Designing an antibody Fv against a DUF3630 family protein

The target, an Alteromonas DUF3630 family protein (residues written without a prefix): MRSPCKPLDKRKLADRLVITGNKAVFTVPLPSDKHATTQFIEQFLQSTGTRLISSEWGADRFQAVLEQQSQRFYLHIEWLCEAMWLEYEHSTDDIENLVNTLTD

The starting Fv (heavy chain H: and light chain L:, each numbered sequentially): VH: EVQLVESGGGLVQPGGSLRLSCAASGYTSSNQFNNWVRQAPGKGLEWMGWIREGGIEIIYADSVKGRFTFSLDTSKSTAYLQMNSLRAEDTAVYYCARSGSDGAFDYWGQGTLVTVSS VL: DIQMTQSPSSLSASVGDRVTITCKASQNVIRKVAWYQQKPGKAPKALIYSTDDLESGVPYRFSGSGSGTDFTLTISSLQPEDFATYYCQQSRYVPLTFGQGTKVEIK

Predicted structure:
């Protein structure tokens, strides 16, 4: 029996991000496959109220373009770099402003 | 139960080198960061950086960048701290500590003392 | 770098006392604050993560509160085993940083 998908708690999201330079790095394990990645993205969208604009798969990477409050940002996963992070697409704002908005 | 055991501390002259080991035993699936933390005698705690469990994502605190190197040997469940160009102010107890998603350091080793003295 | 400033630096208390230790961050750390207990010659032990979540096996007399820049560790009824040094720690920003510590001594 499948359990219902639960939205990601914003409090738990705040716990899972560390600000380093101009990036917000996830401290959770990277999703292990395409299905786990899709589940993670769905939970992220639901918990933050963000909109998915586009996504792209590469051999060793995944990128989503997301939007909240008319600001676009990336969610990147690069498995060979052991990295998953957020950064603005075009804004020069401090990344902590994005994190604050997503975790409010 | 996760246990961490540091080793390799000792007395070393300024400008010298030393390698510390942090051997892990037990099970953990949720604590993916190996942190190094040091504590000078009678002083507080200083975070030195982390290495992620894959051994590729590494962050160094500015105070040790360029002089210290983190590495992992996953086949031995052991983290290493290579210290070069040691200075008297590096004298401290060195801890390894594991952290996970929430950033708290849930597991700590007993610490190993490094003394840098002429 | 985010400075974590604890108050007081030390205090004397009796068994059964309510003890409050504060920690102030130089910038907004939201709720990413942990508290540690350290006894002489021992490694620190985590008590609280995410401001107010108690670690497994930690007695309920320990509690945390706060948000943003101001955080508090409370021991509701001090026990003999609670005489130690306590540290707060933020994990929102790299580098991760600790407070300078608060020594709780027997009166």
């Amino acid at each position: 029996m499948r359990s219902p998908c639960k939205p990601l708690d914003k409090r738990k999201l705040a716990d899972r991000l560390v600000i380093t330079g101009n990036k917000a790095v996830f401290t959770v394990p990277l999703p292990s496959d395409k299905h786990a990645t899709t589940q993670f993205i769905e939970q992220f969208l639901q918990s933050t109220g963000t909109r998915l604009i586009s996504s792209e798969w590469g051999a060793d990477r995944f990128q989503a373009v997301l939007e909240q409050q008319s600001q676009r940002f990336y969610l990147h996963i690069e498995w060979l770099c052991e990295a998953m992070w957020l950064e603005y697409e075009h804004s020069t704002d401090d990344i902590e402003n994005l994190v604050n908005t997503l975790t409010d | 139960e996760v246990q961490l055991v540091e080793s390799g501390g000792g007395l070393v002259q300024p400008g010298g080198s030393l390698r510390l080991s942090c051997a892990a035993s037990g099970y953990t699936s949720s604590n993916q960061f190996n942190n190094w933390v040091r504590q000078a005698p009678g002083k507080g705690l200083e975070w030195m950086g982390w290495i992620r469990e894959g051994g590729i994502e590494i962050i160094y605190a500015d105070s040790v960048k360029g002089r210290f190197t983190f590495s992992l040997d996953t086949s031995k469940s052991t983290a290493y701290l290579q210290m070069n160009s040691l200075r008297a102010e590096d004298t401290a107890v060195y801890y390894c500590a594991r952290s996970g998603s929430d950033g708290a350091f849930d597991y700590w080793g007993q610490g190993t003392l490094v003394t840098v003295s002429s | 770098d985010i400075q974590m400033t604890q108050s007081p630096s030390s205090l004397s208390a009796s068994v059964g006392d309510r003890v409050t230790i504060t920690c102030k961050a130089s910038q907004n750390v939201i709720r990413k604050v942990a508290w540690y207990q350290q006894k002489p010659g021992k490694a620190p032990k985590a008590l609280i993560y995410s401001t107010d979540d108690l670690e497994s096996g930690v007695p309920y007399r320990f509690s945390g509160s706060g948000s943003g820049t101001d955080f508090t560790l409370t021991i509701s009824s001090l026990q003999p085993e609670d005489f130690a040094t306590y540290y707060c720690q933020q994990s929102r920003y790299v580098p991760l940083t600790f407070g300078q510590g608060t020594k709780v001594e027997i009166k």

Every structure here, and every gain, loss or tie, is a computational estimate rather than a measurement.

1. Q: The binder's H:Q32 and H:R52 hydrogen-bond to the target backbone around V28, and lie against P29 and E82 respectively. Would H:Q32Y+H:R52K hurt the binder's grip? A: Yes, predicted binding weakens. Both new residues only graze the target, and CDR-H2 loses its backbone bonds to E82. The lost hydrogen bonds probably matter, but neither substitution can be blamed alone.

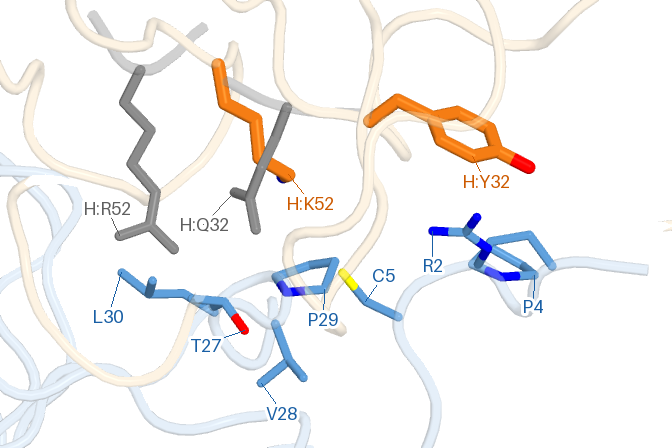
H:Q32Y+H:R52K near target T27, V28 and P29, with old side chains gray, new ones orange and target residues blue. Throughout, dashed lines are the polar contacts of just the one model drawn; some don't hold up in repeat predictions, and the text doesn't count them.

2. Q: H:R52 bonds to the F26 and V28 backbone, H:E57's backbone bonds to E82, and L:S91 brushes L17 and V18. Does H:R52K+H:E57R+L:S91H favour or disfavour binding? A: It strongly disfavours predicted binding. No reliable bound arrangement emerges, so contacts cannot explain the result.

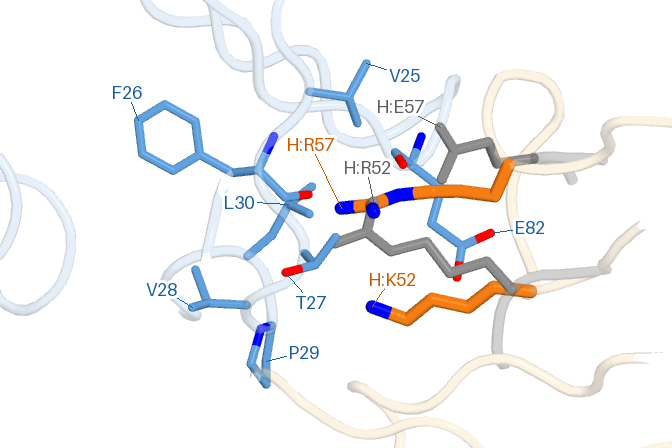
H:R52K+H:E57R laid onto the earlier design's pose, near target F26, V28 and E82.

3. Q: L:V94 pairs backbone to backbone with target I19 and rests on T20. Does L:V94L bring stronger binding? A: Yes, stronger binding is predicted, and this becomes the working design. Leucine keeps those contacts and reaches V18, which H:W50 leaves. The longer nonpolar side chain probably covers this strand better.

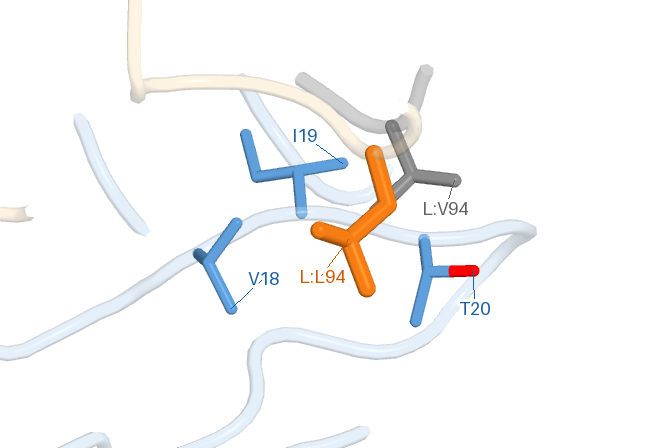
L:V94L beside target V18, I19 and T20.

4. Q: H:G54's backbone bonds to E82, while L:R92 pairs with I19 and bonds to N100. Is the binder worse after H:G54D+L:R92K? A: Yes, it is expected to bind far worse, and no dependable pose is found. Aspartate beside the acidic E82 could be repelled, though the lysine may also contribute.

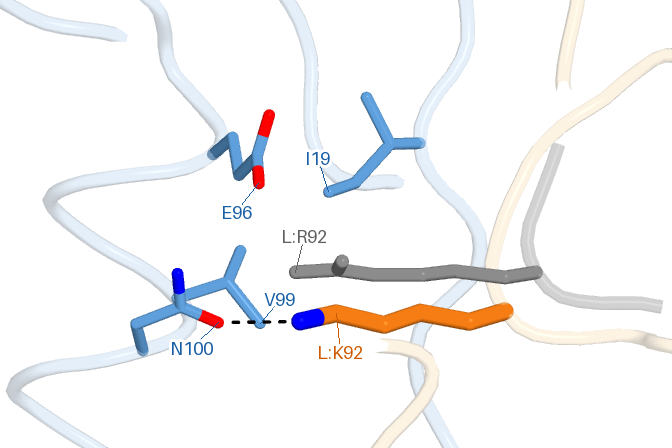
L:R92K near target I19, E96 and N100.

5. Q: L:K32 lies against D15 and bonds to the D15 and L17 backbone. Would L:K32Y hurt the grip? A: Yes, predicted binding falls sharply, leaving no trustworthy pose. A flexible, positive side chain suits backbone carbonyls, and a rigid, neutral ring probably cannot replace it.

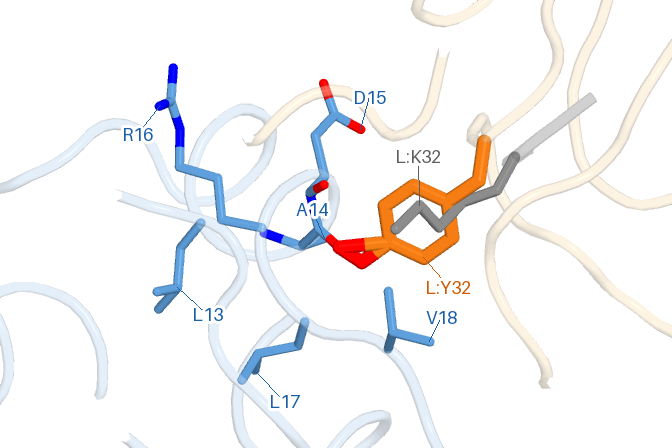
L:K32Y near target A14, D15 and L17.

6. Q: H:S30 has no lasting contact, while the backbones of H:E57 and H:S101 bond to E82 and T27 respectively. Which way does H:S30T+H:E57D+H:S101E move binding? A: It favours predicted binding, and all three substitutions carry forward. H:E101 adds a salt bridge to R16 and lies against R16 and V28, H:D57 settles against E82, and H:T30 stays clear. The new charge pair is a plausible reason, though untested alone.

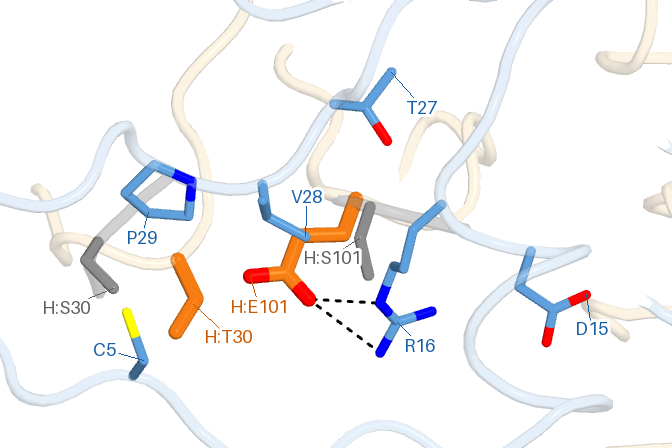
H:S101E+H:S30T with target R16, T27 and V28.

7. Q: H:R52 holds the F26 and V28 backbone, and both it and H:D57 touch E82. Does H:R52K+H:D57S strengthen binding? A: No, predicted binding roughly matches the working design, which stays. Lysine bonds to the E82 backbone instead, and serine keeps the aspartate's contacts. Lysine is therefore tolerable at H:52, at least in this company.

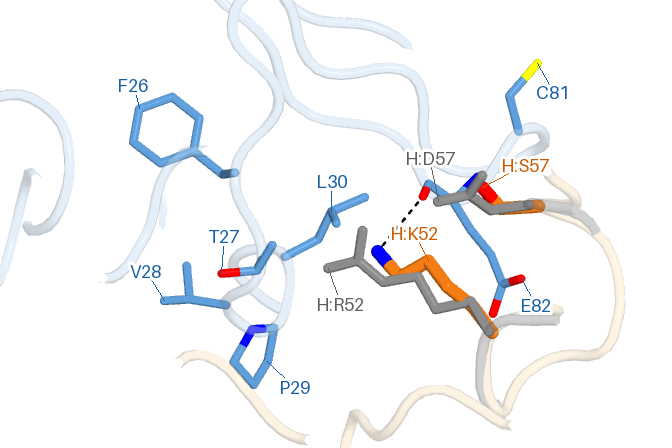
H:R52K+H:D57S near target F26, V28 and E82.

8. Q: L:R92 and L:Y93 both rest on I19, and L:R92 also bonds to its backbone and to N100. Is the binder worse after L:R92Y+L:Y93R? A: No, it is predicted to bind better, and the pair is kept. L:Y92 preserves the arginine's contacts and adds packing on E96. L:R93 forms a salt bridge with E96 and bonds to the G21 backbone. The swap seems to put the positive charge where it can meet the helix's glutamate.

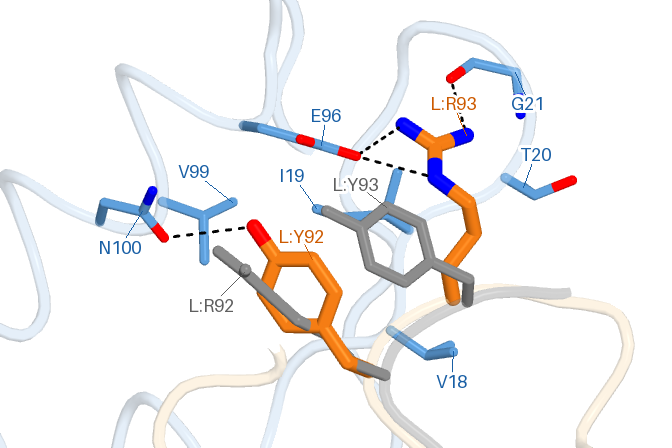
L:R92Y+L:Y93R with target I19, G21, E96 and N100.

9. Q: H:I56 leans on C81 and bonds through its backbone to E82. Would H:I56S hurt the grip? A: No, modelled binding holds steady, and isoleucine stays. Serine gives up C81 but adds hydrogen bonds to E82 and the L80 backbone, apparently an even trade.

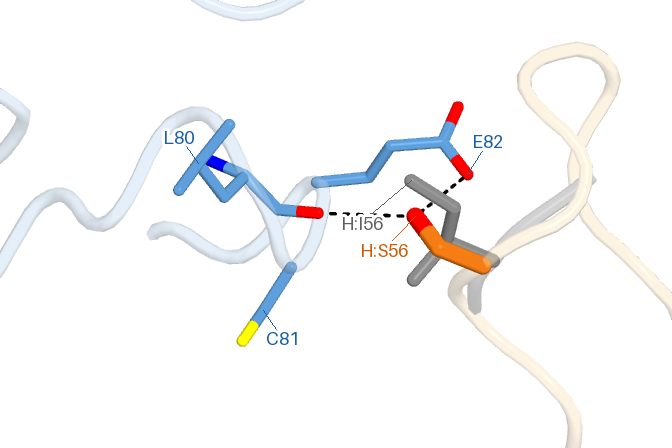
H:I56S beside target L80, C81 and E82.

10. Q: H:G54 bonds to E82, H:E101 forms a salt bridge with R16, and L:K32 holds the backbone of A14, D15 and L17. Does H:G54R+H:E101I+L:K32R favour or disfavour binding? A: It heavily disfavours predicted binding. Both arginines keep the earlier bonds and add contacts, but isoleucine loses R16, and H:D102 leaves D15. Those losses may outweigh the additions, though no single culprit is established.

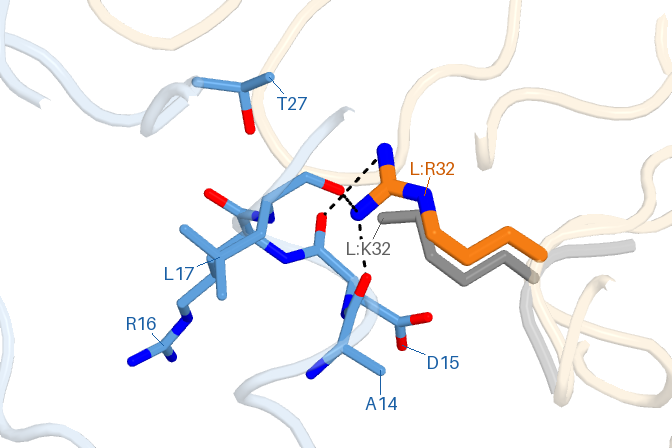
L:K32R with target A14, D15 and L17.

11. Q: H:Q32 bonds to the T27 and V28 backbone and touches P29. Does H:Q32Y alone bring stronger binding? A: No, computed binding is about level, so glutamine remains. The ring lies against V28 and P29, perhaps making up for the lost bonds. Tyrosine by itself may thus not explain round 1, although the design has since changed.

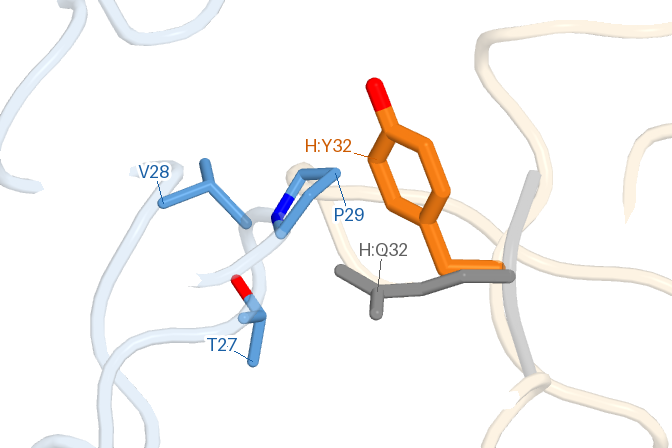
H:Q32Y beside target T27, V28 and P29.

12. Q: H:S29 just brushes P29, and H:G100 just brushes T27. Is the binder worse after H:S29D+H:G100M? A: No, it is expected to bind about the same, and neither is adopted. Aspartate finds no steady partner and methionine only skims R2, so both seem peripheral.

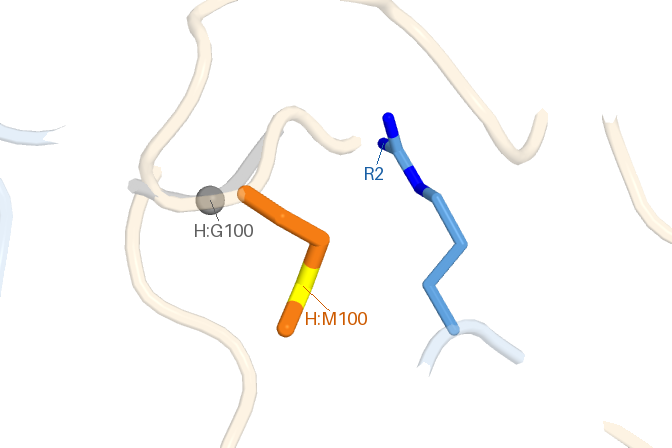
H:G100M near target R2.

13. Q: H:G54 bonds to E82, L:D52 forms a salt bridge with R11, and L:S91 grazes L17 and V18. Would H:G54A+L:D52N+L:S91D hurt the grip? A: Yes, predicted binding weakens. Alanine keeps its bond, but the salt bridge goes, the binder shifts, and H:Q32 and H:E101 lose their bonds to T27. Removing a paired charge while placing an unpaired one near nonpolar residues could both cost.

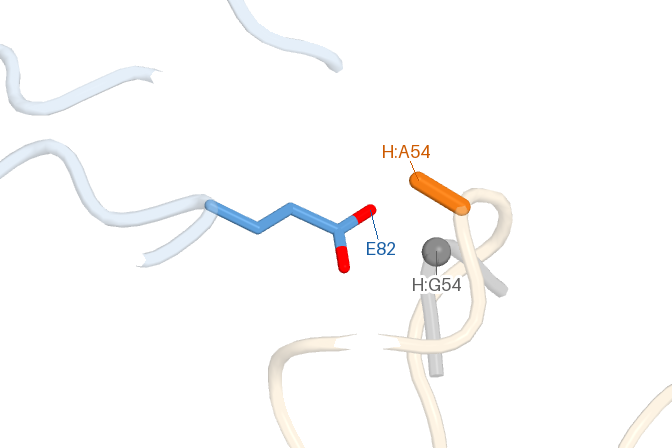
H:G54A beside target E82.

14. Q: H:G55 has only a faint contact with E82, as L:S91 has with L17 and V18. Which way does H:G55S+L:S91T move binding? A: It disfavours predicted binding by a wide margin. Serine meets E82, but H:R52 and H:G54 lose contacts there, while threonine remains marginal. The CDR-H2 turn may need glycine's flexibility at H:55, though the contacts hardly explain so large a drop.

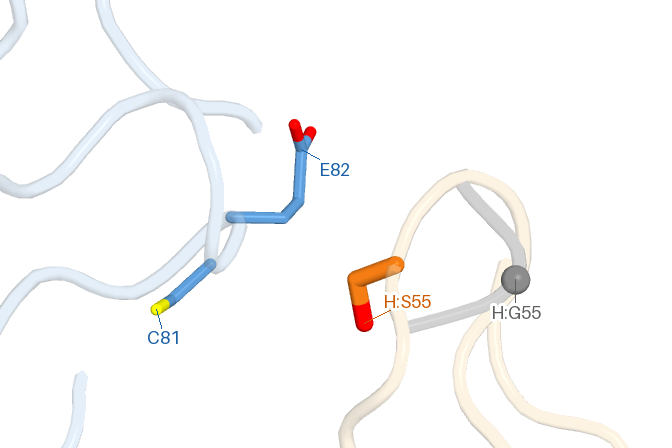
H:G55S near target C81 and E82.

15. Q: L:D53 forms a salt bridge with K12, L:Y92 touches I19, E96 and N100, and L:L94 covers V18 and T20. Does L:D53N+L:Y92I+L:L94F strengthen binding? A: No, modelled binding weakens. Phenylalanine keeps leucine's contacts, but asparagine loses K12 and isoleucine retains only the backbone pairing with I19. The missing charge pair and helix contacts are the likelier causes.

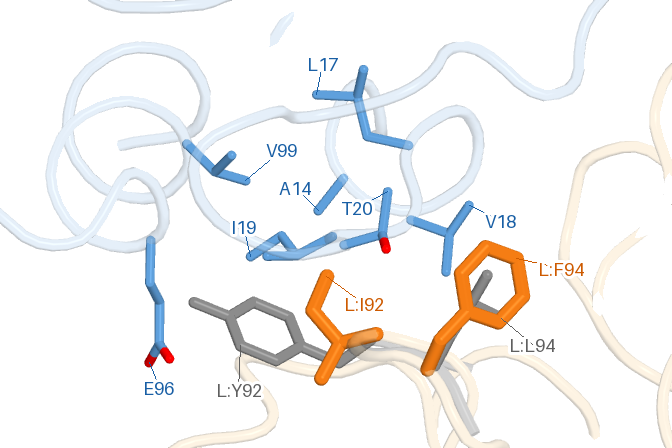
L:Y92I+L:L94F with target V18, I19, T20 and E96.

16. Q: H:G54 bonds to E82 through its backbone, and H:G103 has no regular partner. Is the binder worse after H:G54S+H:G103L? A: No, it is predicted to bind better, and both join the working design. Serine's side chain bonds to E82, leucine nestles against V18 and T27, and H:N31 takes over T27 and P29 from H:Q32. Filling a gap and giving the glutamate a small hydrogen-bond donor may each help.

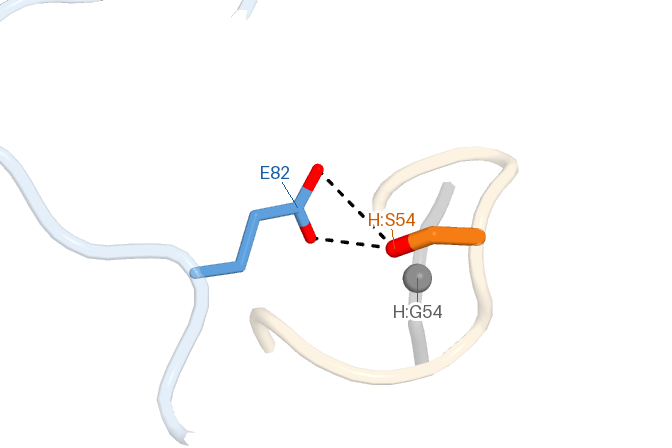
H:G54S beside target E82.

17. Q: L:S50 hydrogen-bonds to D15. Would L:S50H hurt the grip? A: No, predicted binding holds steady, and serine stays. Histidine lies against D15 instead, while H:D102 and H:D106 form salt bridges with R2. These extra charge pairs bring no evident net gain.

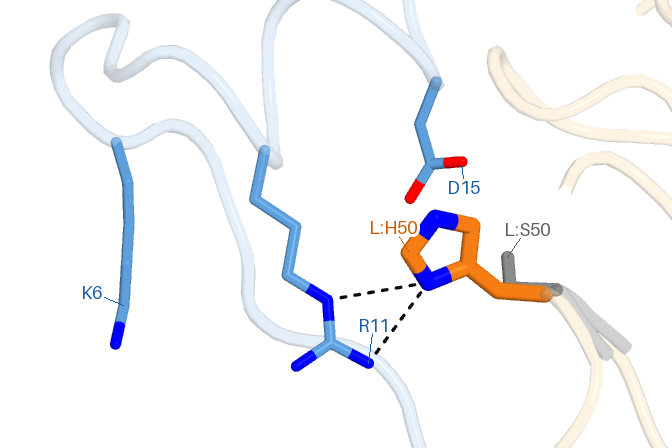
L:S50H near target K6, R11 and D15.

18. Q: H:G100 now has no consistent contact. Does H:G100Y favour or disfavour binding? A: It does neither in the prediction, so glycine remains. Tyrosine only grazes M1 and, like methionine earlier, seems to find little to hold.

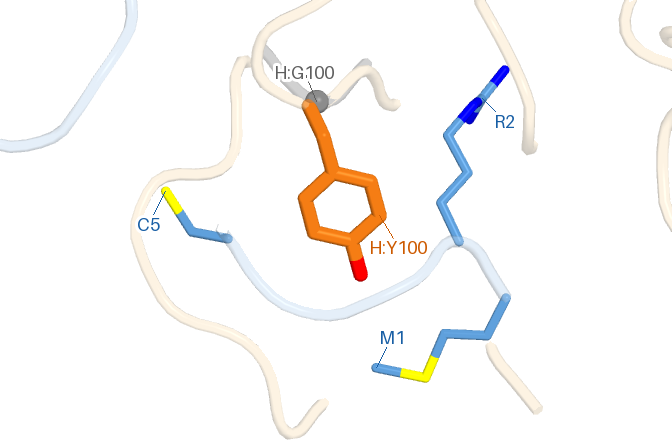
H:G100Y near target M1, R2 and C5.

The best design comes from round 16 and carries H:S30T+H:G54S+H:E57D+H:S101E+H:G103L+L:R92Y+L:Y93R+L:V94L. It has a confidently modelled interface and is predicted to bind far better than the start.

Its sequence is: VH: EVQLVESGGGLVQPGGSLRLSCAASGYTSTNQFNNWVRQAPGKGLEWMGWIRESGIDIIYADSVKGRFTFSLDTSKSTAYLQMNSLRAEDTAVYYCARSGEDLAFDYWGQGTLVTVSS VL: DIQMTQSPSSLSASVGDRVTITCKASQNVIRKVAWYQQKPGKAPKALIYSTDDLESGVPYRFSGSGSGTDFTLTISSLQPEDFATYYCQQSYRLPLTFGQGTKVEIK

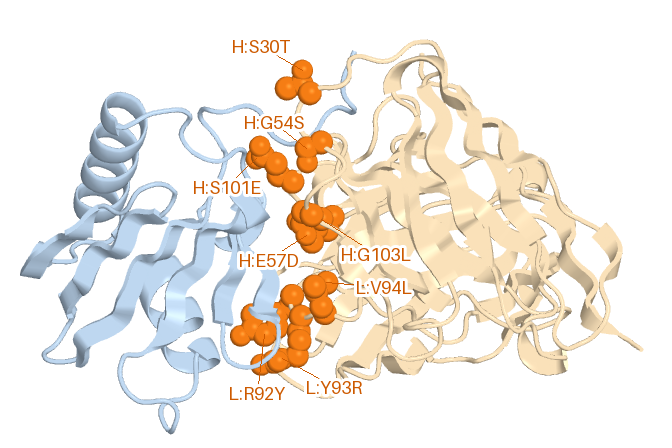
The whole final complex, with the target pale blue, the binder pale orange and side chains that differ from the start as orange spheres.

So what does this target want? The predictions favour a CDR-L3 that pairs its backbone with target I19, with tyrosine at L:92 reaching E96 and N100, arginine at L:93 meeting E96, and leucine at L:94 covering V18 and T20. They favour another leucine at H:103, against V18 and T27, and lysine at L:32 for the backbone around A14. Around T27, V28 and E82, the preferred design uses arginine at H:52, small polar residues at H:54 and H:57, and glutamate at H:101, although that glutamate's salt bridge to R16 is absent from the final model. Only the gain from L:V94L was shown in isolation.

The clearest thing to avoid is tyrosine at L:32. With less certainty, since these changes came in groups, the predictions disfavour charged residues at H:54, replacing H:G55 or L:S91, and neutralising L:D52 or L:D53. The substitutions tried at H:32, H:56, H:100 and L:50 make little predicted difference on their own.